# Designing a minibinder for a DsbD N-terminal domain protein

This site mixes aromatic rings, exposed backbone and charged side chains. A binder has to cover greasy surface without stranding polar groups that would otherwise be satisfied by water.

The target is a thiol:disulfide interchange protein DsbD N-terminal domain-containing protein from a Gammaproteobacteria bacterium: MLTFKIGSPKLFMNLFLLFVSAVFSSNSFLFIETSDQFVSPEEAYTITINSFDDHVLIDLKLHQNVYVYSDKLNFTISPENKNLKVETESLVIKDEFFGESEVFINNIFFNVPNLKDGILSFKLNYLGCYQGKYCYPEKNNKIDLLFKENRLISKKIL

The starting design is a 94-residue minibinder: EEELVIVWINVYEKDGKKEVFISFRKGKKPVKAIKAKLDKDGNLTVGKDEDGNEALTVTHLPEELRKKLASSKNAAFKVQITRSALEEILAAAA

Backbone model:
């Protein structure tokens, strides 16, 4: 029975050409994956305002898997630009690439006590990400509340 | 040879119009998202385009990605790009 052995220089040259072709095939952009669960910026955040007898509770509700960075959260009353206290406890998360970050999930509550008649104006700034994927443009909301006779009459969120 | 970085190209609809932004992370905190526009062929443009000012057209997108960008109404795409490409995008975004 004959044994065939292939020792052709042409076969060896073809092997080199395959390696060279693989090395030179590149471009600036390499597509990796699609997320089929994109949560838009409009879906990521919901602001609700609950009025009580002696205070208002502002609730920044976060979509599932959305988190807001504690050091990017700013809530101030105008015109004094005084920071208001966050009533919600933060969490420390660990990212395998970035280490520990202090964030909020689910809800962020802001308590506004000592109501008075007239217009109260607030600025709310925050930056959130969908966990493990993408981050959203920074949000800058203006909130105007009108009180009359110790009651919330209207609200405007911009 | 060149440093590669990860970005997300995000597409969604708002008020019947397609909105596009590019987001990336630097260290443990995100940097600002960059607004972009998408043409009918799936090419991205970044930067100003009001009164005839040029915008950076991001070219050489893989054909698969261009087609997905053009046809998608709600999606996020994870993309690896060169740092030089990202720096061009950042410079074009005022």

All structures and effects here are computed by a structure prediction model, and real binding may differ. Each step makes substitutions in the binder and is compared with the parent sequence, the best design up to that point.

## Step 1

Does Gln80→Ile compromise predicted binding relative to the parent sequence? No, it matches it.

Position 80 lies on a binder strand that pairs with the target. Both residues hydrogen-bond backbone to backbone with target Leu30 and rest against target Ile32. A greasier side chain adds no new partner, so Gln80 stays.

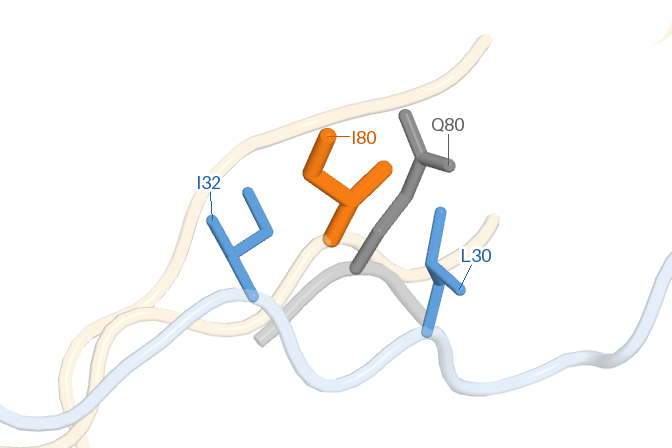
Gln80→Ile beside Leu30 and Ile32, with the old side chain gray, the new one orange and target residues blue. These views use one predicted model apiece and draw its polar contacts as dashes; a bond that most other predictions lack is treated as absent in the text.

## Step 2

Is the interaction likely to be reinforced by Trp8→Val? No, it is likely undermined.

On the binder's first strand, Trp8 lies against target Lys133 and Tyr134 and hydrogen-bonds to the Lys133 backbone. Valine keeps only Tyr134, and contacts with target Phe31 and Phe98 disappear elsewhere. The indole's reach and NH donor probably both help, and Trp8 is retained.

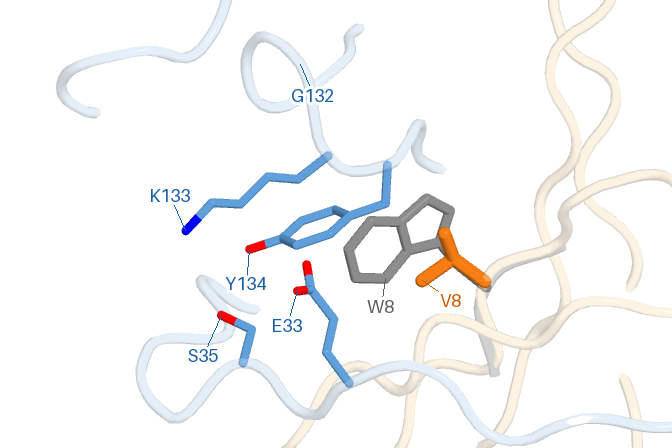
Trp8→Val near target Lys133 and Tyr134.

## Step 3

True or false: Lys28→Tyr, Lys68→Tyr and Ile81→Gln together strengthen binding. False; predicted binding gets weaker.

The binder adopts a different pose. Loop position 28 leaves target Phe98, and strand position 81 leaves target Phe29. Helix position 68 moves from target Phe31 to Phe38, Ser40, Pro41 and Glu42, hydrogen-bonding to the last. No single substitution can be blamed, and none is kept.

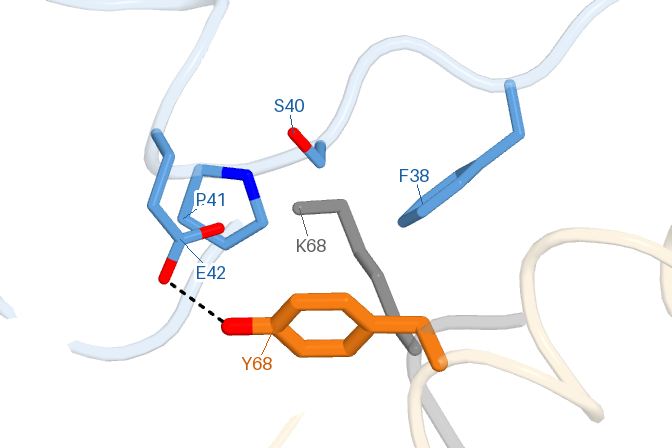
Lys68→Tyr with target Phe38, Ser40, Pro41 and Glu42, the old binder overlaid on the new pose.

## Step 4

Does Lys14→Arg compromise modelled binding? No, it comes out about level.

Lys14, on the first strand, forms a salt bridge with target Glu42. Arginine touches Glu42 without that bridge, while binder Trp8 picks up target Glu33. The ion pair may be worth little because water competes for it. The parent sequence stands.

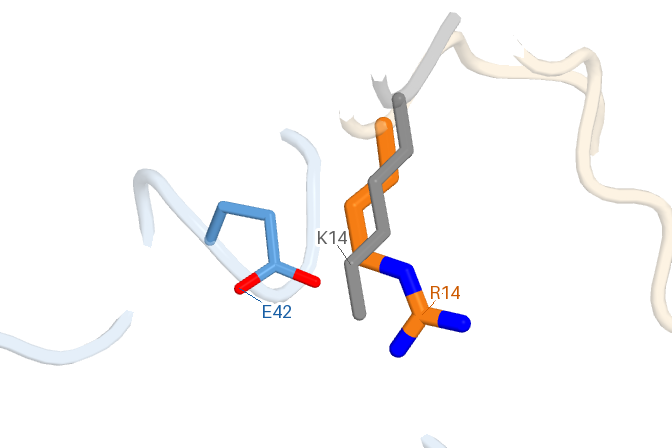
Lys14→Arg beside target Glu42.

## Step 5

Is Phe77→Ile likely to reinforce the interaction? No, it likely leaves it as is.

Phe77, on the pairing strand, meets target Phe31 and Thr34. Isoleucine holds Phe31, and binder Lys68 takes up Thr34. An aliphatic group seems to serve as well as a ring here, but offers no gain, so Phe77 remains.

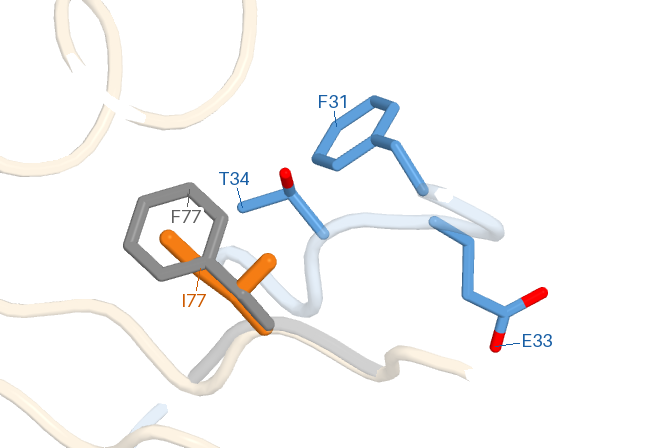
Phe77→Ile near target Phe31 and Thr34, the old binder overlaid on the new pose.

## Step 6

True or false: combining Ile6→Ala, Lys28→Arg and Ala33→Asn strengthens binding. False; it is predicted to weaken.

Strand position 6 gives up a faint contact with target Ile32. Arg28 only grazes target Phe97 and Phe98, whereas lysine sat against Phe98. Asn33, on the third strand, keeps target Pro137 and adds a hydrogen bond to the Tyr136 backbone. Lost packing may outweigh that bond, though the effects cannot be separated. All three are dropped.

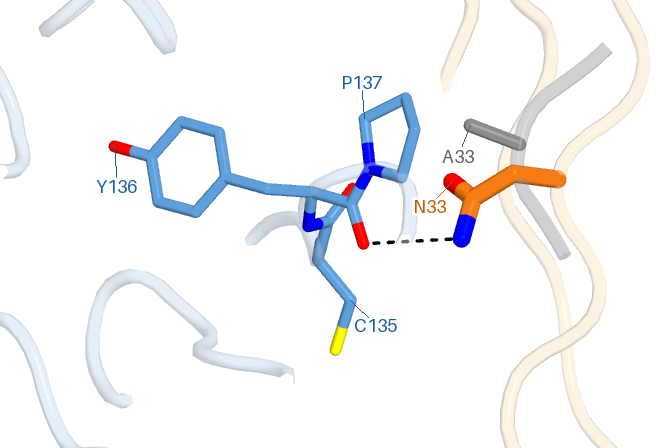
Ala33→Asn beside target Cys135, Tyr136 and Pro137.

## Step 7

Do Lys68→His, Lys78→Asp and Val79→Glu compromise predicted binding? Yes, severely.

The model can no longer place the binder with confidence. In the parent sequence, Lys68 touches target Phe31, Lys78 pairs through its backbone with target Ile32 and Glu33, and Val79 meets target Phe29. Acids near a glutamate and an aromatic ring are plausible culprits, but neither is tested alone. The set is discarded.

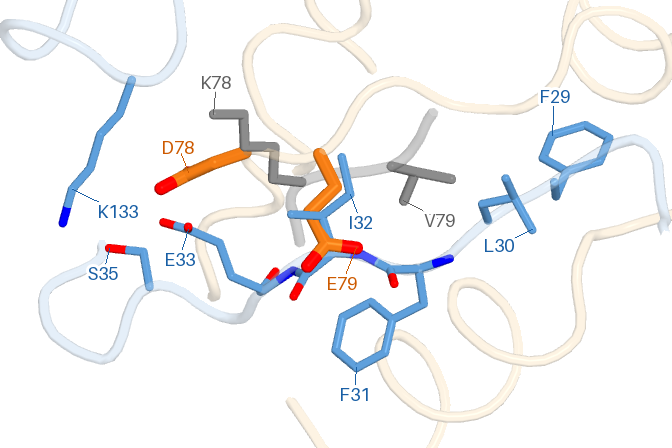
Lys78→Asp and Val79→Glu near target Phe29, Ile32 and Glu33, the variant overlaid on the earlier pose.

## Step 8

Is the interaction likely to be reinforced by Ala85→Phe? No, it is likely unaltered.

From the binder's second helix, alanine just brushes target Phe29, while phenylalanine makes full contact. Meanwhile the backbone hydrogen bond between binder Thr82 and target Ser28 is lost. The two changes may cancel, and Ala85 stays.

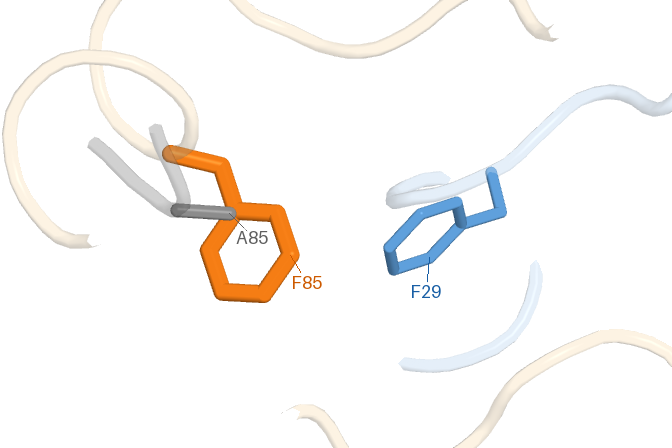
Ala85→Phe beside target Phe29.

## Step 9

True or false: Lys14→Tyr strengthens binding. False; predicted binding is essentially unchanged.

Tyrosine still touches target Glu42 but cannot form a salt bridge, and binder Thr82 gains contact with target Ser28. Along with step 4, this suggests that position 14 needs no charge pairing. The parent sequence keeps its lysine.

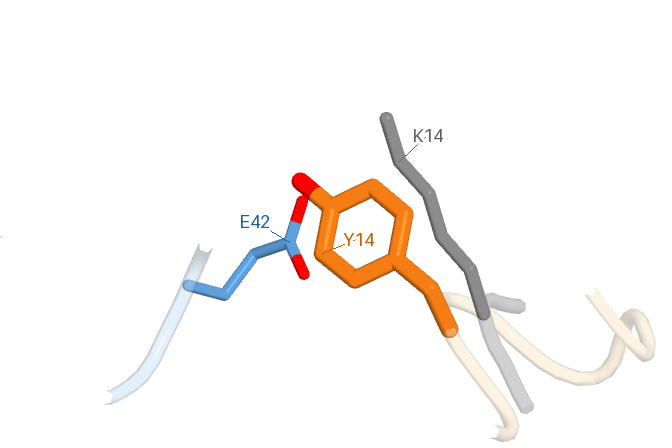
Lys14→Tyr beside target Glu42.

## Step 10

Does Lys68→His alone compromise expected binding? No, it roughly matches the parent sequence.

Lysine reaches target Phe31 from the first helix, while the shorter histidine has no steady partner. That contact appears dispensable, which points toward the two acids, or the combination, as the trouble in step 7. Histidine is not adopted.

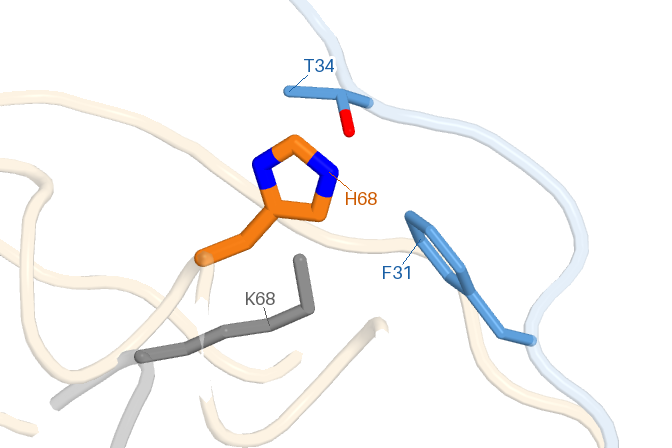
Lys68→His near target Phe31 and Thr34.

## Step 11

Is Asn10→Leu likely to reinforce the interaction? Yes, it likely does.

Both first-strand residues sit against target Phe38 and Tyr134. Leucine is similar in size but nonpolar, so it probably suits these rings better than an amide that must shed water. Binder Tyr12 gains target Glu42, although the Lys14 salt bridge lapses and binder Phe21 leaves target Phe38 and Pro41. Leu10 enters the parent sequence.

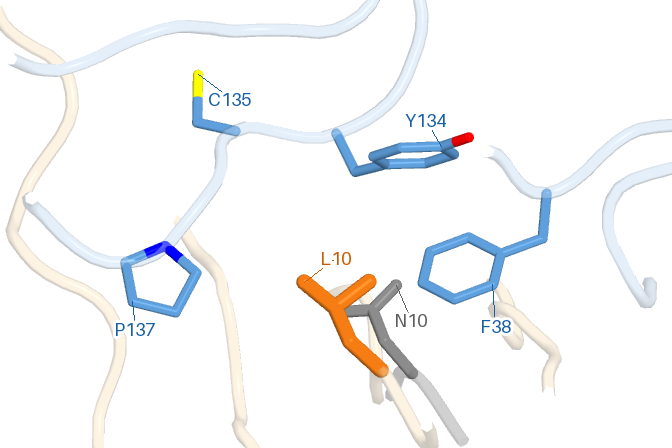
Asn10→Leu with target Phe38 and Tyr134.

## Step 12

True or false: His60→Asp, Asn74→Lys and Ile81→Thr together strengthen binding. True, predicted binding improves.

In one loop, His60 only skims target Asn27 and Phe29, whereas Asp60 lies against Phe29 and hydrogen-bonds to Ser28. In another, Lys74 keeps target Phe38 and adds a salt bridge to Glu43. Thr81 retains target Phe29 and hydrogen-bonds to the Ser28 backbone, as binder Thr82 loses its own bond there. Binder Ala33 also gains a backbone bond with target Tyr136.

Adding polar partners while preserving packing may explain the gain, but no one substitution can claim it. All three carry forward.

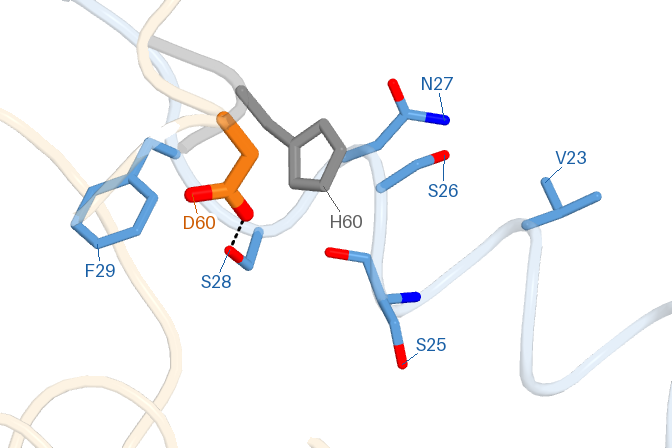
His60→Asp near target Asn27, Ser28 and Phe29.

## Step 13

Does Ala33→Lys compromise predicted binding? Yes, by a wide margin.

Lysine still touches target Tyr136 and Pro137, but the backbone bond to Tyr136 goes, and binder Pro30 leaves target Tyr69 and Leu127. A long, charged side chain may fit poorly where a methyl group sits close to the target. Asparagine here was also part of a setback, and Ala33 stays.

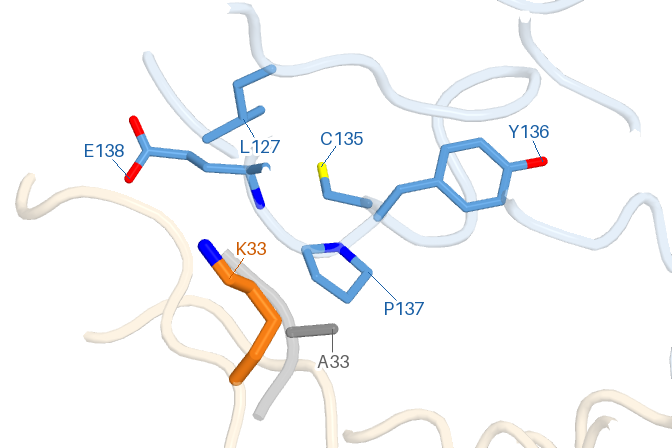
Ala33→Lys near target Tyr136, Pro137 and Glu138.

## Step 14

Is the interaction likely to be reinforced by Pro30→Lys? Yes, it is likely strengthened.

The loop proline rests on target Tyr69 and Leu127, whereas lysine only grazes Lys72, Phe98 and Leu127. Binder Lys32 loses its salt bridge to target Glu138, and Ala33 loses its backbone bond, so that bond alone is unlikely to explain step 13.

The local contacts do not account for the gain. Removing proline's rigidity may let the binder settle differently, since its Phe21 now meets target Phe38, Pro41 and Tyr136. Lys30 joins the parent sequence.

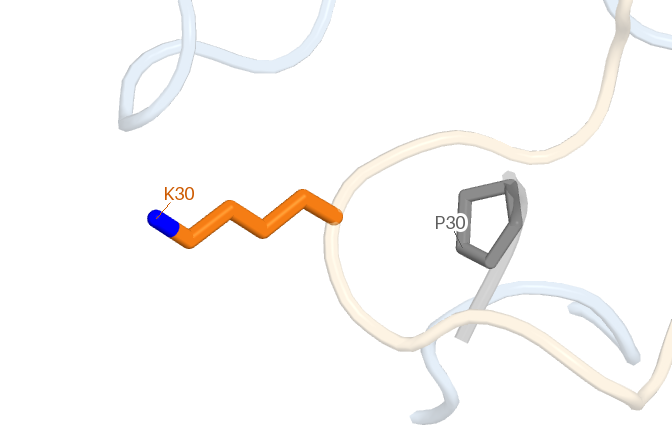
Pro30→Lys with the old binder overlaid on the new pose and no target residue close enough to draw.

## Step 15

True or false: Thr81→Asp strengthens binding. False; modelled binding gets much weaker.

Threonine offers a hydroxyl to the target's Ser28 backbone and nonpolar surface to Phe29. Aspartate holds neither. The pose shifts, separating binder Phe21 from target Phe38 and binder Arg25 from target Glu96. A carboxylate probably suits this aromatic neighborhood poorly, and it is also less at home in a strand. Thr81 is kept.

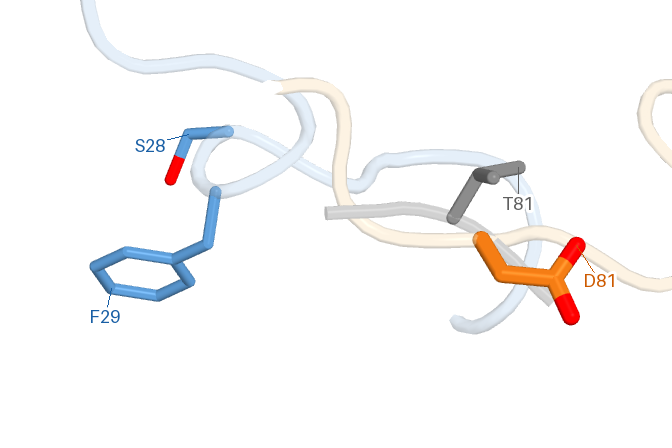
Thr81→Asp beside target Ser28 and Phe29.

## Step 16

Do Ile6→Val, Tyr12→Thr and Thr81→Asn compromise predicted binding? Yes, heavily.

Val6 loses the light touch on target Ile32. On the same strand, Tyr12 spans target Phe38, Ser40, Pro41 and Glu42, while threonine manages only Pro41 and a hydrogen bond to Glu42. Asn81 keeps target Phe29 but drops the Ser28 bond. Binder Glu19 also ends up near the like-charged target Glu42. Any of these could contribute, and the parent sequence is unchanged.

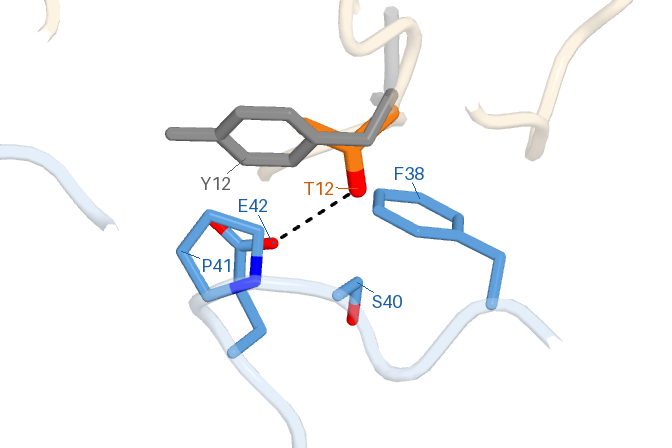
Tyr12→Thr with target Phe38, Ser40, Pro41 and Glu42.

## Step 17

Is Tyr12→Arg likely to reinforce the interaction? No, it likely undermines it badly.

Arginine keeps target Phe38 and forms a salt bridge with Glu42, but gives up Ser40 and Pro41. Binder Phe21 also loses target Phe38, Pro41 and Tyr136. As with threonine, a polar link to Glu42 seems a poor trade for a broad ring that may help seat its neighbor. Tyr12 remains.

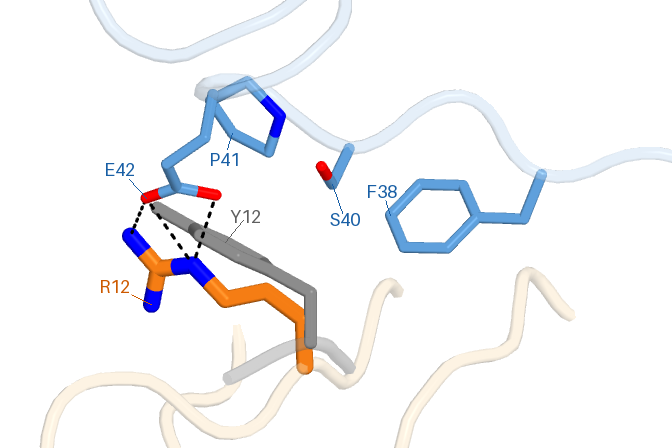
Tyr12→Arg with target Phe38, Ser40, Pro41 and Glu42.

## The final design

The best design comes from step 14 and carries Asn10→Leu, Pro30→Lys, His60→Asp, Asn74→Lys and Ile81→Thr. It is predicted to bind far better than the starting design, with a confidently modelled interface.

Its sequence is: EEELVIVWILVYEKDGKKEVFISFRKGKKKVKAIKAKLDKDGNLTVGKDEDGNEALTVTDLPEELRKKLASSKKAAFKVQTTRSALEEILAAAA

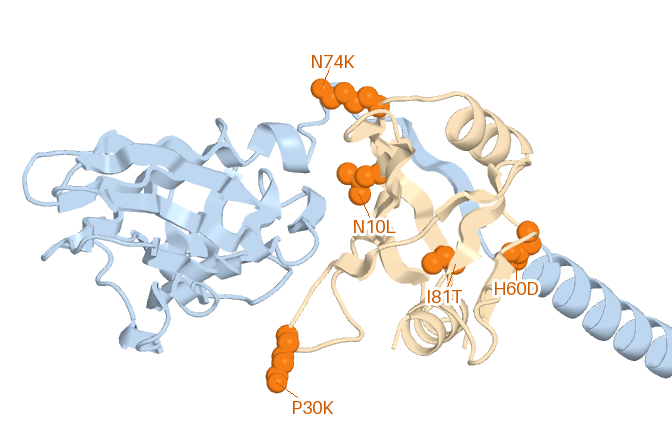
The final complex, with the target pale blue, the binder pale orange and side chains that differ from the start as orange spheres.

## What this target wants

The predictions favor a binder strand, positions 76 to 81, that hydrogen-bonds along the target backbone from Ser28 to Ser35. Hydrophobic binder residues such as Leu61, Leu65, Phe77 and Val79 cover target Phe29 and Phe31. Position 81 does best with a branched, uncharged residue, isoleucine or threonine. The favored Thr81 comes as a set with Asp60 near target Ser28 and Lys74 near target Glu43.

Around target Phe38, Pro41 and Tyr134, the predictions favor aromatic and nonpolar surface from binder Trp8, Leu10, Tyr12 and Phe21. They also prefer a small alanine at binder position 33, against target Pro137, and lysine over proline at 30. Binder positions 14, 68, 77, 80 and 85 tolerate the single substitutions tried.

The predictions argue against shrinking Trp8, trading the Tyr12 ring for a polar link to target Glu42, putting lysine at 33, and placing acids on the pairing strand, whether at 81 or at 78 and 79 together.